# Substitutions in a minibinder against a Variovorax DUF3806 protein

The target was a DUF3806 domain-containing protein from Variovorax.

Target sequence: MDRQRAHVAALLQKHRPGHRFQRSPADFAELQSLVDAHVVQNMDTWGLQALGVVFGDALQAANAPLAWCEVTDEFGTDPTLRVGSTSYQVNALTMISKRIERGETVDVLDLANHVKQSVAQATGGKQ

Starting minibinder sequence: MNEELKKKLDEMAKNGLIAYKIDSTRPGIARIAKLRGEEGFRVKYLDSDESVLVPVSELDEKDFVEIPQ

Predicted complex (target, then binder):
């Protein structure tokens, strides 16, 4: 994931010189600018998922219960955001990429709001 | 341990898709995968960005609905 973080940081520096990712909710707007400008090609799965790594970092900063973890199953090892001590996971890596691959318009703040709702459901009184 | 339920889930994993409850009222359509290094499954929902880990000790047949072929 660190190579992917470095890649997206370089894309942002090229697209908007002087802007930096802060691993904070401010990063959602910076990600939106990269998505809107189509700086990553639709066939570049690694690059599209790199946006997902940076998105996941911002989600973790915005939602205290979230933490990166790895899950190993019969298809391999995937990084994902675990919701606190619950069994629930938010698959931030592919949230942007799968929508771009489907030809959908991506609203990064809307995605972040959906994650906030998922975290609340997993940790709240909807048991 | 519920070995019959584990066998059913192993068979369902070959088909790739299951219905598994999202909450107490309805199931979501998901892909199931066997975990490595521990006994259990990962349930990845197709219509959301979520997945859930289900250890074998927490398996409940009522939580799964086989998708017709």
């Amino acid at each position: 994931m660190d190579r992917q973080r470095a890649h997206v940081a370089a894309l942002l520096q090229k697209h908007r010189p002087g802007h930096r990712f802060q691993r904070s909710p401010a990063d959602f707007a910076e990600l939106q600018s990269l998505v809107d400008a189509h700086v990553v090609q639709n066939m570049d799965t690694w690059g599209l998922q790199a946006l997902g790594v940076v998105f996941g970092d911002a989600l973790q900063a915005a939602n205290a219960p979230l933490a990166w973890c790895e899950v190993t199953d019969e298809f391999g090892t995937d990084p994902t955001l675990r919701v606190g001590s619950t069994s629930y996971q938010v698959n931030a890596l592919t949230m942007i990429s799968k929508r771009i691959e489907r030809g959908e318009t991506v609203d990064v703040l809307d995605l972040a709001n959906h994650v906030k709702q998922s975290v609340a459901q997993a940790t709240g009184g909807k048991q | 341990m519920n070995e019959e339920l584990k066998k059913k889930l192993d068979e369902m994993a070959k088909n790739g898709l299951i219905a598994y409850k999202i909450d107490s009222t309805r199931p979501g359509i998901a892909r199931i995968a066997k975990l490595r290094g521990e006994e259990g499954f990962r349930v990845k929902y197709l219509d959301s960005d979520e997945s859930v880990l289900v250890p074998v000790s927490e398996l409940d047949e009522k939580d799964f609905v086989e998708i017709p072929q």

All structures and binding outcomes described here were computed predictions rather than measurements.

## 1. A33V+K34E+R36E+V52I

The starting design served as the first reference. Its Ala33 lay against target Asp73 and Phe75, Lys34 and Arg36 made backbone hydrogen bonds to target Glu74 and Thr72, respectively, and Val52 touched target Ser87 and Tyr88. The prediction for A33V+K34E+R36E+V52I was much worse binding. No reliable complex emerged, so the loss could not be traced to particular contacts.

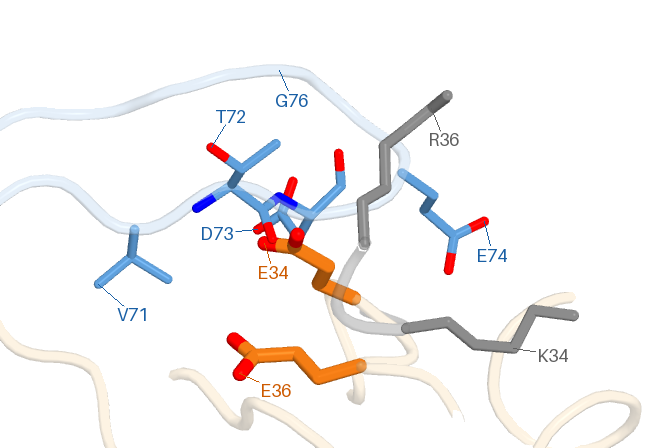
R36E and K34E are overlaid on the reference pose near target Thr72, Asp73 and Glu74, with old side chains gray, new ones orange and target residues blue. Throughout, dashed lines are the polar contacts of just the one model drawn; the discussion ignores those that don't recur across predictions.

## 2. R36E

Besides its backbone bond, binder loop residue Arg36 rested on target Thr72 through Glu74 and hydrogen-bonded to the main chain of Asp73 and Glu74. Carrying R36E alone, the binder was predicted to bind less readily. Glu36 retained only the Thr72 contacts, suggesting that in this pose a shorter, negative side chain could not engage the acidic stretch.

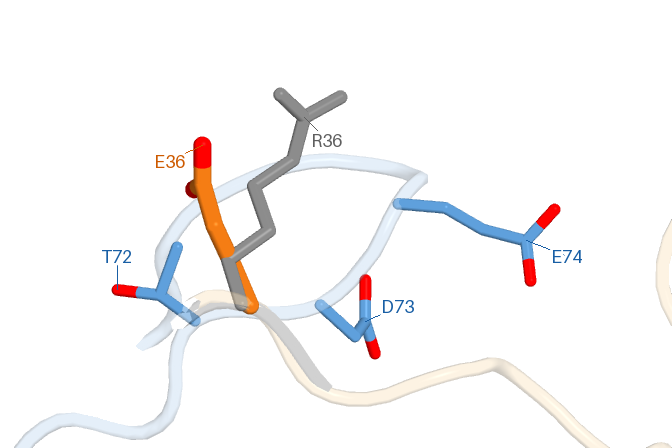
R36E is shown beside target Thr72, Asp73 and Glu74.

## 3. E50D

Glu50, on binder strand 4, hydrogen-bonded to Ser118 in a target helix. The E50D mutant was expected to bind far more avidly than the reference, and it was carried forward. Asp50 packed against target Tyr88 and hydrogen-bonded to it. The binder also shifted: its Lys34 exchanged target Glu74 for Thr72 as a backbone partner, Ala33 lost its packing, and Arg31 and Leu35 reached target Phe75 and Cys69, respectively. Removing one methylene while keeping the charge probably allowed a better seating against Tyr88.

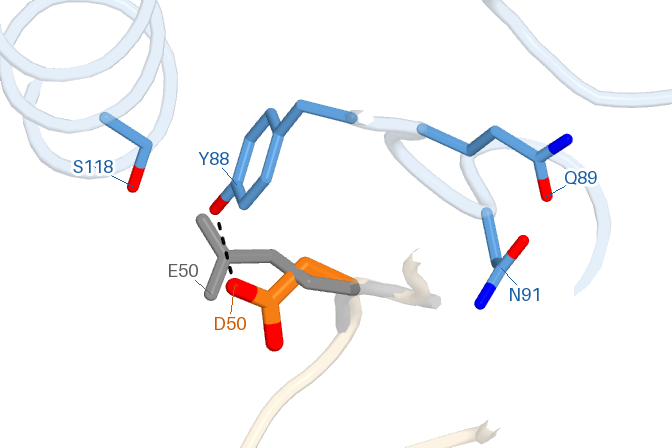
E50D is shown with target Tyr88, Gln89, Asn91 and Ser118.

## 4. R36E

In the new reference, binder Arg36 sat near another positive charge, target Arg82. When R36E was introduced here, predicted affinity fell sharply. Glu36 bonded to target Thr72 through its backbone and touched Asp73, while the binder shifted back toward its starting contacts. Any relief of charge repulsion was apparently outweighed by the loss of the newer pose.

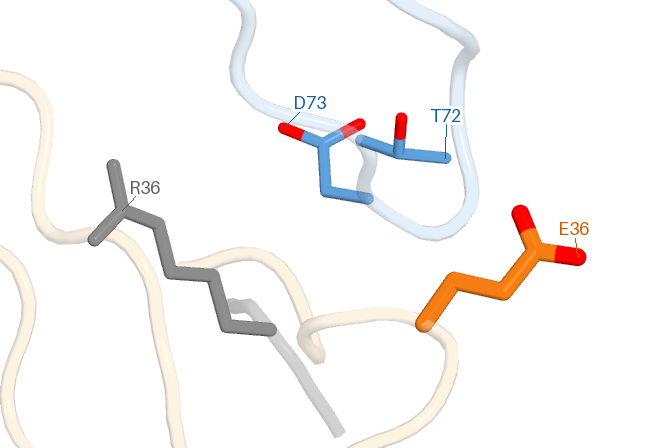
R36E is shown near target Thr72 and Asp73, with the old binder overlaid on the new pose.

## 5. K34N+K44E+S51T+V54A

Binder Lys34 paired with the backbone of target Thr72, Lys44 formed a salt bridge with target Asp78, Ser51 bonded to target Gln89 and Asn91, and Val54 grazed target Ser87. As a variant of the reference, K34N+K44E+S51T+V54A was modelled as a far weaker binder. Its placement was uncertain. Glu44 may have repelled target Asp78, but that substitution was not isolated.

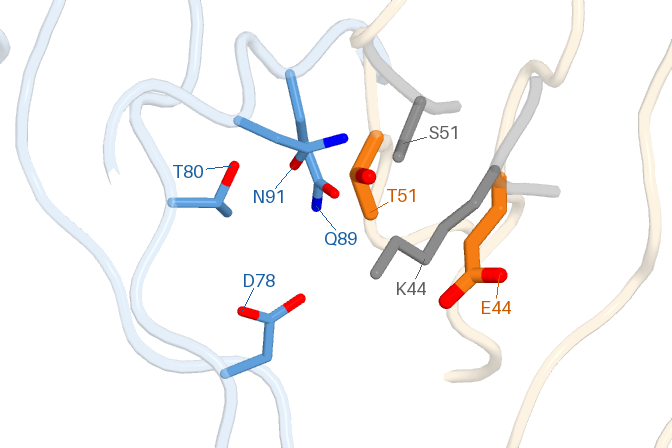
S51T and K44E are overlaid on the reference pose near target Asp78, Gln89 and Asn91.

## 6. K34A+L35H+V52Y+V54N

On binder strand 2, Lys34 bonded to target Thr72 and Leu35 lay against target Cys69 and Arg82; on strand 4, Val52 and Val54 made only glancing contact. Predicted binding by K34A+L35H+V52Y+V54N trailed far behind that of the reference. With two strands altered and no dependable pose, the cause remained unresolved.

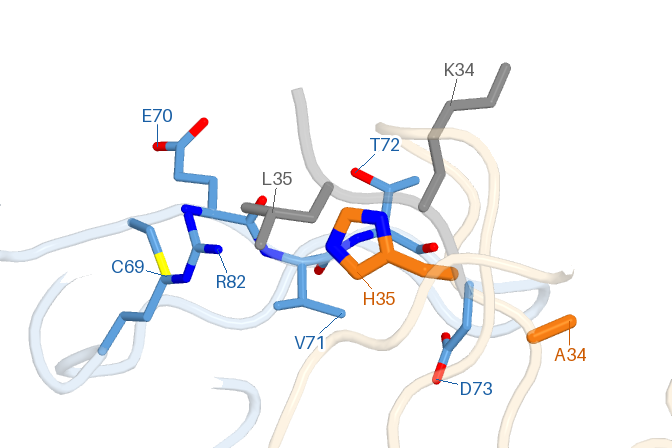
L35H and K34A are overlaid on the reference pose near target Cys69, Thr72 and Arg82.

## 7. I18L

Ile18, on binder strand 1, had no persistent contact with the target. For I18L, the computed result was much worse binding. Leu18 also stayed clear of the target, while binder Val52 gained packing against target Tyr88. These contacts did not explain the loss.

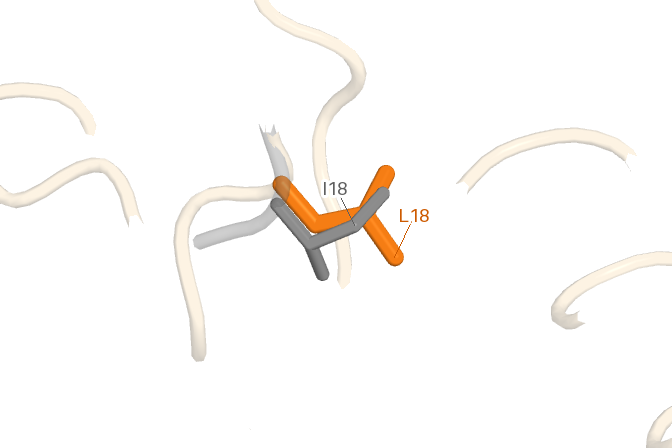
I18L is shown with no target residue near enough to draw.

## 8. R36P+K44S+D50Q+E58D

Binder Arg36 lay near target Arg82, Lys44 paired with target Asp78, Asp50 engaged target Tyr88, and Glu58 brushed target Ser87. With R36P+K44S+D50Q+E58D, the binder was predicted to bind far less readily. Pro36 touched target Thr72, Ser44 and Asp58 made no lasting contacts, and Gln50 bonded to target Ser118 as the pose slid toward the starting arrangement. Glutamine is about as long as the original glutamate and may have undone E50D, although the other substitutions could have contributed.

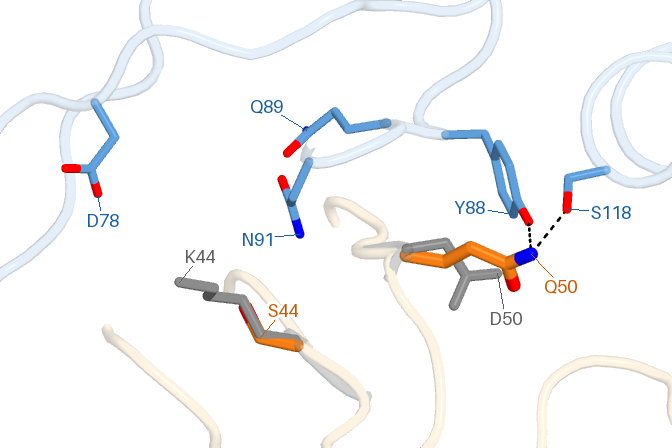
D50Q and K44S are shown with target Asp78, Tyr88 and Ser118.

## 9. M12Q

Met12, in the binder's first helix, did not consistently touch the target. On modification by M12Q, predicted affinity dropped steeply. Gln12 made no lasting target contact either, and binder Val52 gained packing on target Tyr88. The interface offered no explanation, though a more polar residue might have disturbed the binder's own packing.

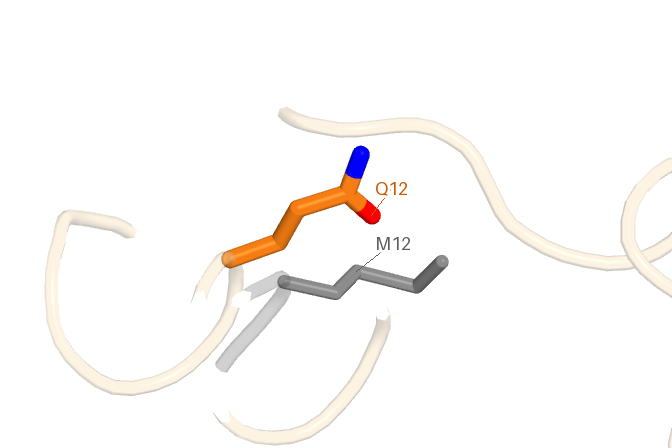
M12Q is shown without target residues, none being close by.

## 10. K34E+S48E+V52L+L53F

Binder Lys34 and Ser48 bonded through their backbones to target Thr72 and Lys98, respectively. Its Val52 skimmed target Ser87 and Tyr88, while Leu53 paired with target Ser87 and rested on Val71. Relative to the reference, K34E+S48E+V52L+L53F was a much weaker predicted binder. Glu34 kept its backbone bond, Glu48 bonded to target Asn91, and Leu52 packed more fully, but Phe53 lost target Val71. That loss, or the added negative charge, may have been responsible.

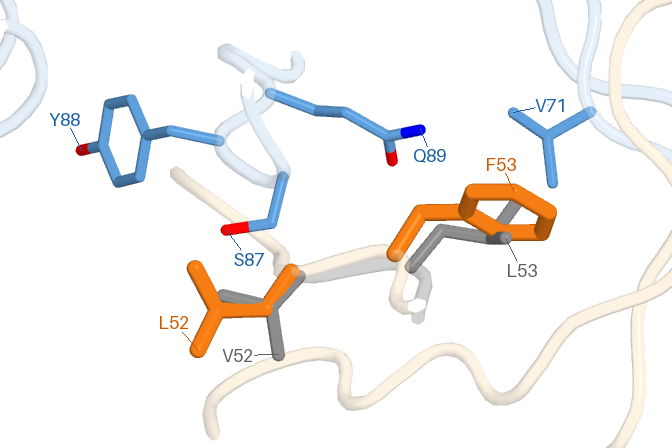
L53F and V52L are shown with target Val71, Ser87, Tyr88 and Gln89.

## 11. R31Y+R36E+K44F+D50M

Binder Arg31 touched target Phe75, Arg36 neighboured target Arg82, Lys44 bridged to target Asp78, and Asp50 bonded to target Tyr88. Modelled binding by R31Y+R36E+K44F+D50M fell far short of the reference. No trustworthy pose was obtained. Hydrophobic side chains at binder positions 44 and 50 presumably could not replace the polar contacts, but their separate effects were unknown.

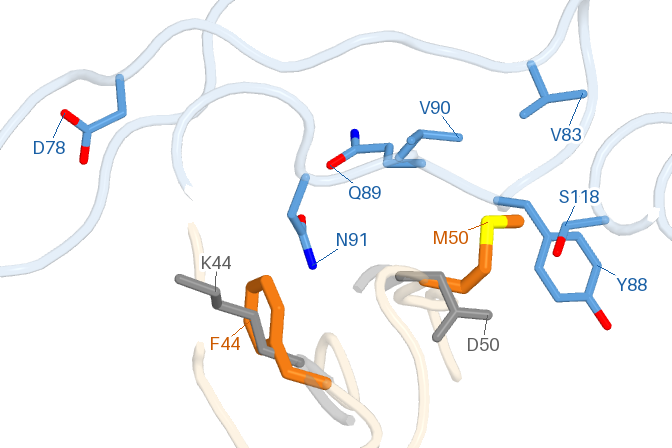
D50M and K44F are shown with target Asp78, Tyr88, Asn91 and Ser118.

## 12. L35I+R36A+D49N+S51T

Binder Leu35 and Arg36 lay by target Arg82, Asp49 formed salt bridges with target Lys98 and Arg99, and Ser51 bonded to target Gln89 and Asn91. The prediction for L35I+R36A+D49N+S51T was much poorer binding. The mutant could not be placed reliably. Neutralizing Asp49 opposite two basic residues was one plausible cause among several.

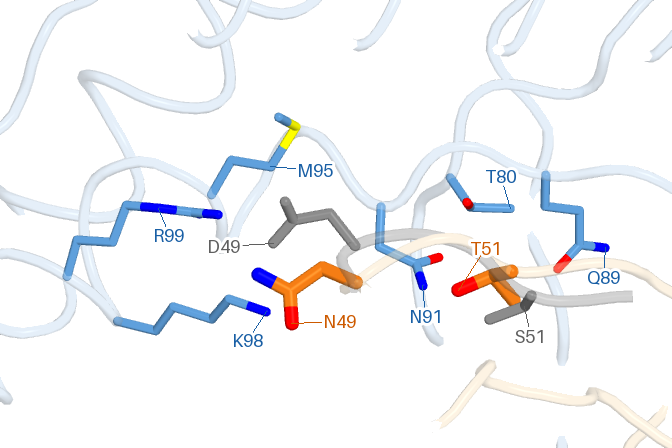
D49N and S51T are overlaid on the reference pose near target Gln89, Asn91, Lys98 and Arg99.

## 13. L35F

Leu35, on binder strand 2, packed against target Cys69 and Arg82. Bearing L35F, the binder was expected to bind far less readily. Phe35 kept both neighbours, and binder Lys14 and Arg31 gained salt bridges to target Glu74, but binder Arg42 lost its hydrogen bond to target Gln89. The bulky ring may have disturbed the fit more than the new charge pairs could offset.

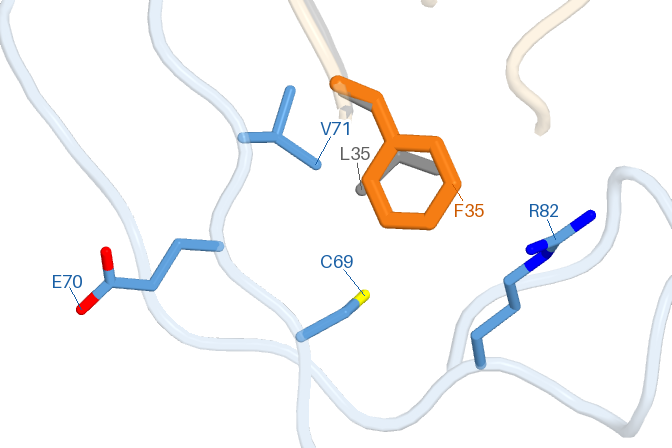
L35F is shown with target Cys69, Glu70, Val71 and Arg82.

## 14. R42Q

From binder strand 3, Arg42 rested on target Val71, formed a salt bridge with Asp78, and hydrogen-bonded to Gln89 and Asn91. The R42Q mutant was predicted to bind much less avidly than the reference. Gln42 retained only target Val71 and Gln89, and the pose moved toward the starting arrangement. Arginine's reach and multiple hydrogen-bond donors probably helped hold the binder in position.

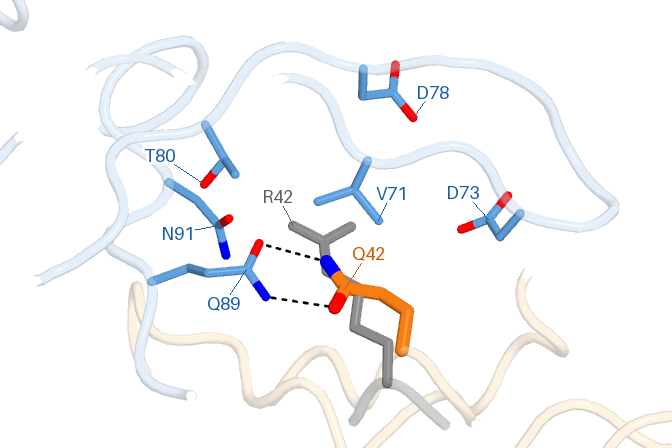
R42Q is shown with target Val71, Asp78, Gln89 and Asn91.

## 15. K34H+R36A+R42K+D49E

Binder Lys34 bonded to target Thr72, Arg36 lay near target Arg82, Arg42 linked target Asp78, Gln89 and Asn91, and Asp49 paired with target Lys98 and Arg99. Upon introduction of K34H+R36A+R42K+D49E, computed affinity fell greatly. No well-defined complex resulted. The charges at positions 42 and 49 were preserved, so side-chain geometry may have mattered, as may the other two substitutions.

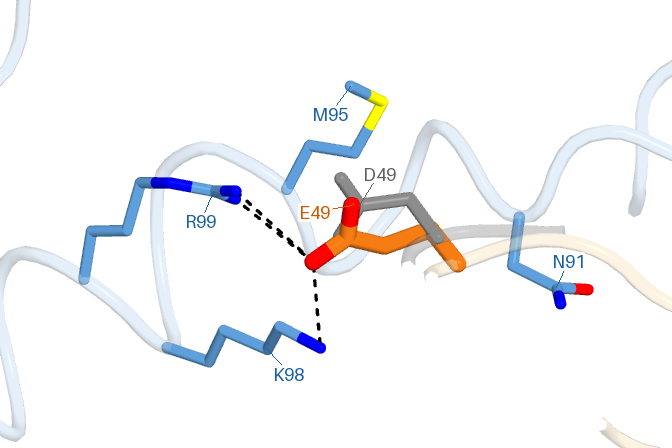
D49E is shown with target Asn91, Met95, Lys98 and Arg99.

## 16. I32P+R36E+K44N+V52I

Binder Ile32 grazed target Asp73, Arg36 sat near target Arg82, Lys44 bridged to target Asp78, and Val52 lightly touched target Ser87 and Tyr88. As a variant of the reference, I32P+R36E+K44N+V52I was a stronger predicted binder, and all four substitutions were carried forward with E50D.

Binder Glu36 packed against target Cys69 and bonded to the backbone of Glu70, despite their like charges, while Ile52 packed against target Tyr88. Pro32 and Asn44 made only marginal contact. Binder Arg26 gained a hydrogen bond to target Tyr88, Leu35 moved from target Cys69 and Arg82 to Ser87 and Gln89, and Arg31 left target Phe75. Fuller engagement around Tyr88 and the new backbone pairing plausibly outweighed the lost Lys44 salt bridge. No single substitution could be credited, and the effect of R36E, unfavorable alone, appeared to depend on its companions.

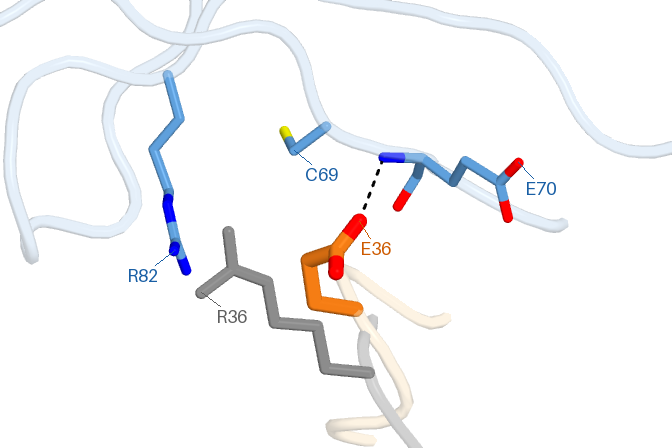
R36E is shown with target Cys69, Glu70 and Arg82.

## 17. P32N+A33T+E36K+R42S

In this reference, binder Pro32 and Ala33 brushed target Asp73, Glu36 engaged target Cys69 and Glu70, and Arg42 contacted target Val71, Gln89 and Asn91. Predicted binding by P32N+A33T+E36K+R42S lagged far behind that of the reference. The pose was undetermined. Serine was probably too short to replace Arg42, consistent with R42Q, although the other substitutions confounded the comparison.

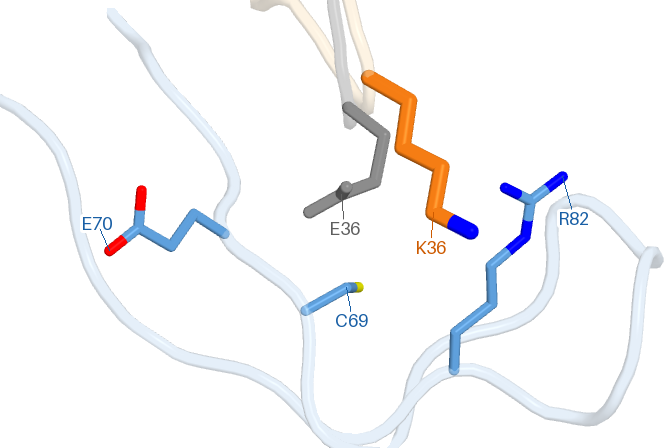
E36K is shown with target Cys69, Glu70 and Arg82.

## 18. Y45K

Tyr45, on binder strand 3, made only slight contact with target Tyr88. For Y45K, the expected result was much worse binding. Lys45 still grazed that residue, but binder Arg26 lost its hydrogen bond to it. The aromatic ring may have acted indirectly, by supporting the binder's sheet or positioning Arg26.

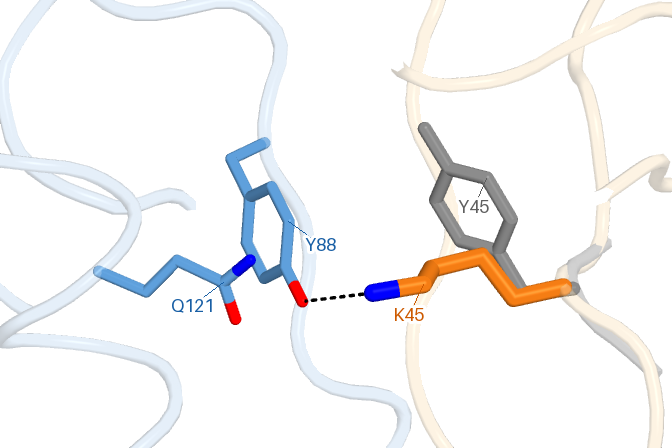
Y45K is shown with target Tyr88 and Gln121.

## 19. R26H+L35I+E36D+Y45F

Binder Arg26 bonded to target Tyr88, which Tyr45 skimmed; Leu35 lay against target Ser87 and Gln89, and Glu36 paired with target Glu70. With R26H+L35I+E36D+Y45F, the binder was predicted to bind much less readily. No credible pose was found, leaving it unclear which of these largely conservative substitutions mattered.

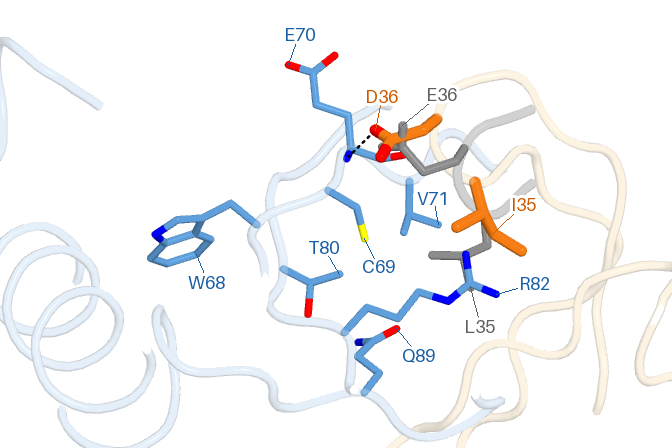
L35I and E36D are overlaid on the reference pose near target Cys69, Glu70, Arg82 and Gln89.

## The final design and the target's preferences

The best design was I32P+R36E+K44N+E50D+V52I, which had a confidently modelled interface and was predicted to bind far better than the starting design.

Final sequence: MNEELKKKLDEMAKNGLIAYKIDSTRPGIARPAKLEGEEGFRVNYLDSDDSILVPVSELDEKDFVEIPQ

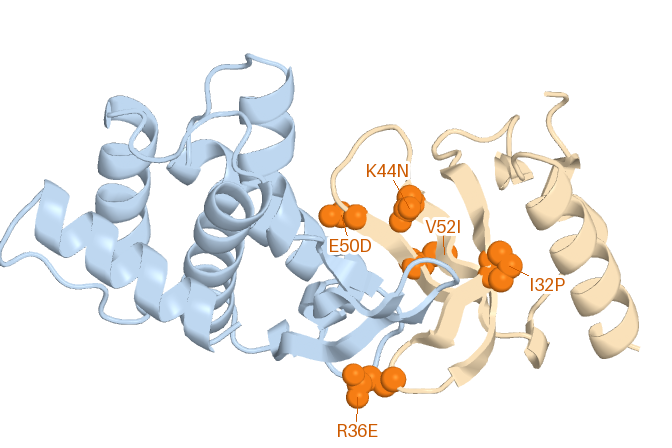
The final complex is shown with the target pale blue, the binder pale orange and side chains that differ from the start as orange spheres.

The predictions favored backbone pairing along two stretches of the target. Binder Asp49, Ser51 and Leu53 paired with target Asn91, Gln89 and Ser87, respectively, while binder Lys34 and Glu36 paired with target Thr72 and Glu70.

Among binder side chains, single substitutions supported a short acid at position 50, finally bonded to target Tyr88 and Ser118; arginine at 42, reaching target Gln89 and Asn91; leucine over phenylalanine at 35; and tyrosine over lysine at 45. Less directly, the models favored aspartate at 49 facing target Lys98 and Arg99, with isoleucine at 52 and arginine at 26 against target Tyr88.

The predictions argued against lengthening binder residue 50, shortening residue 42, or introducing Glu36 on its own. They also favored keeping binder Met12 and Ile18, even though neither made steady contact with the target.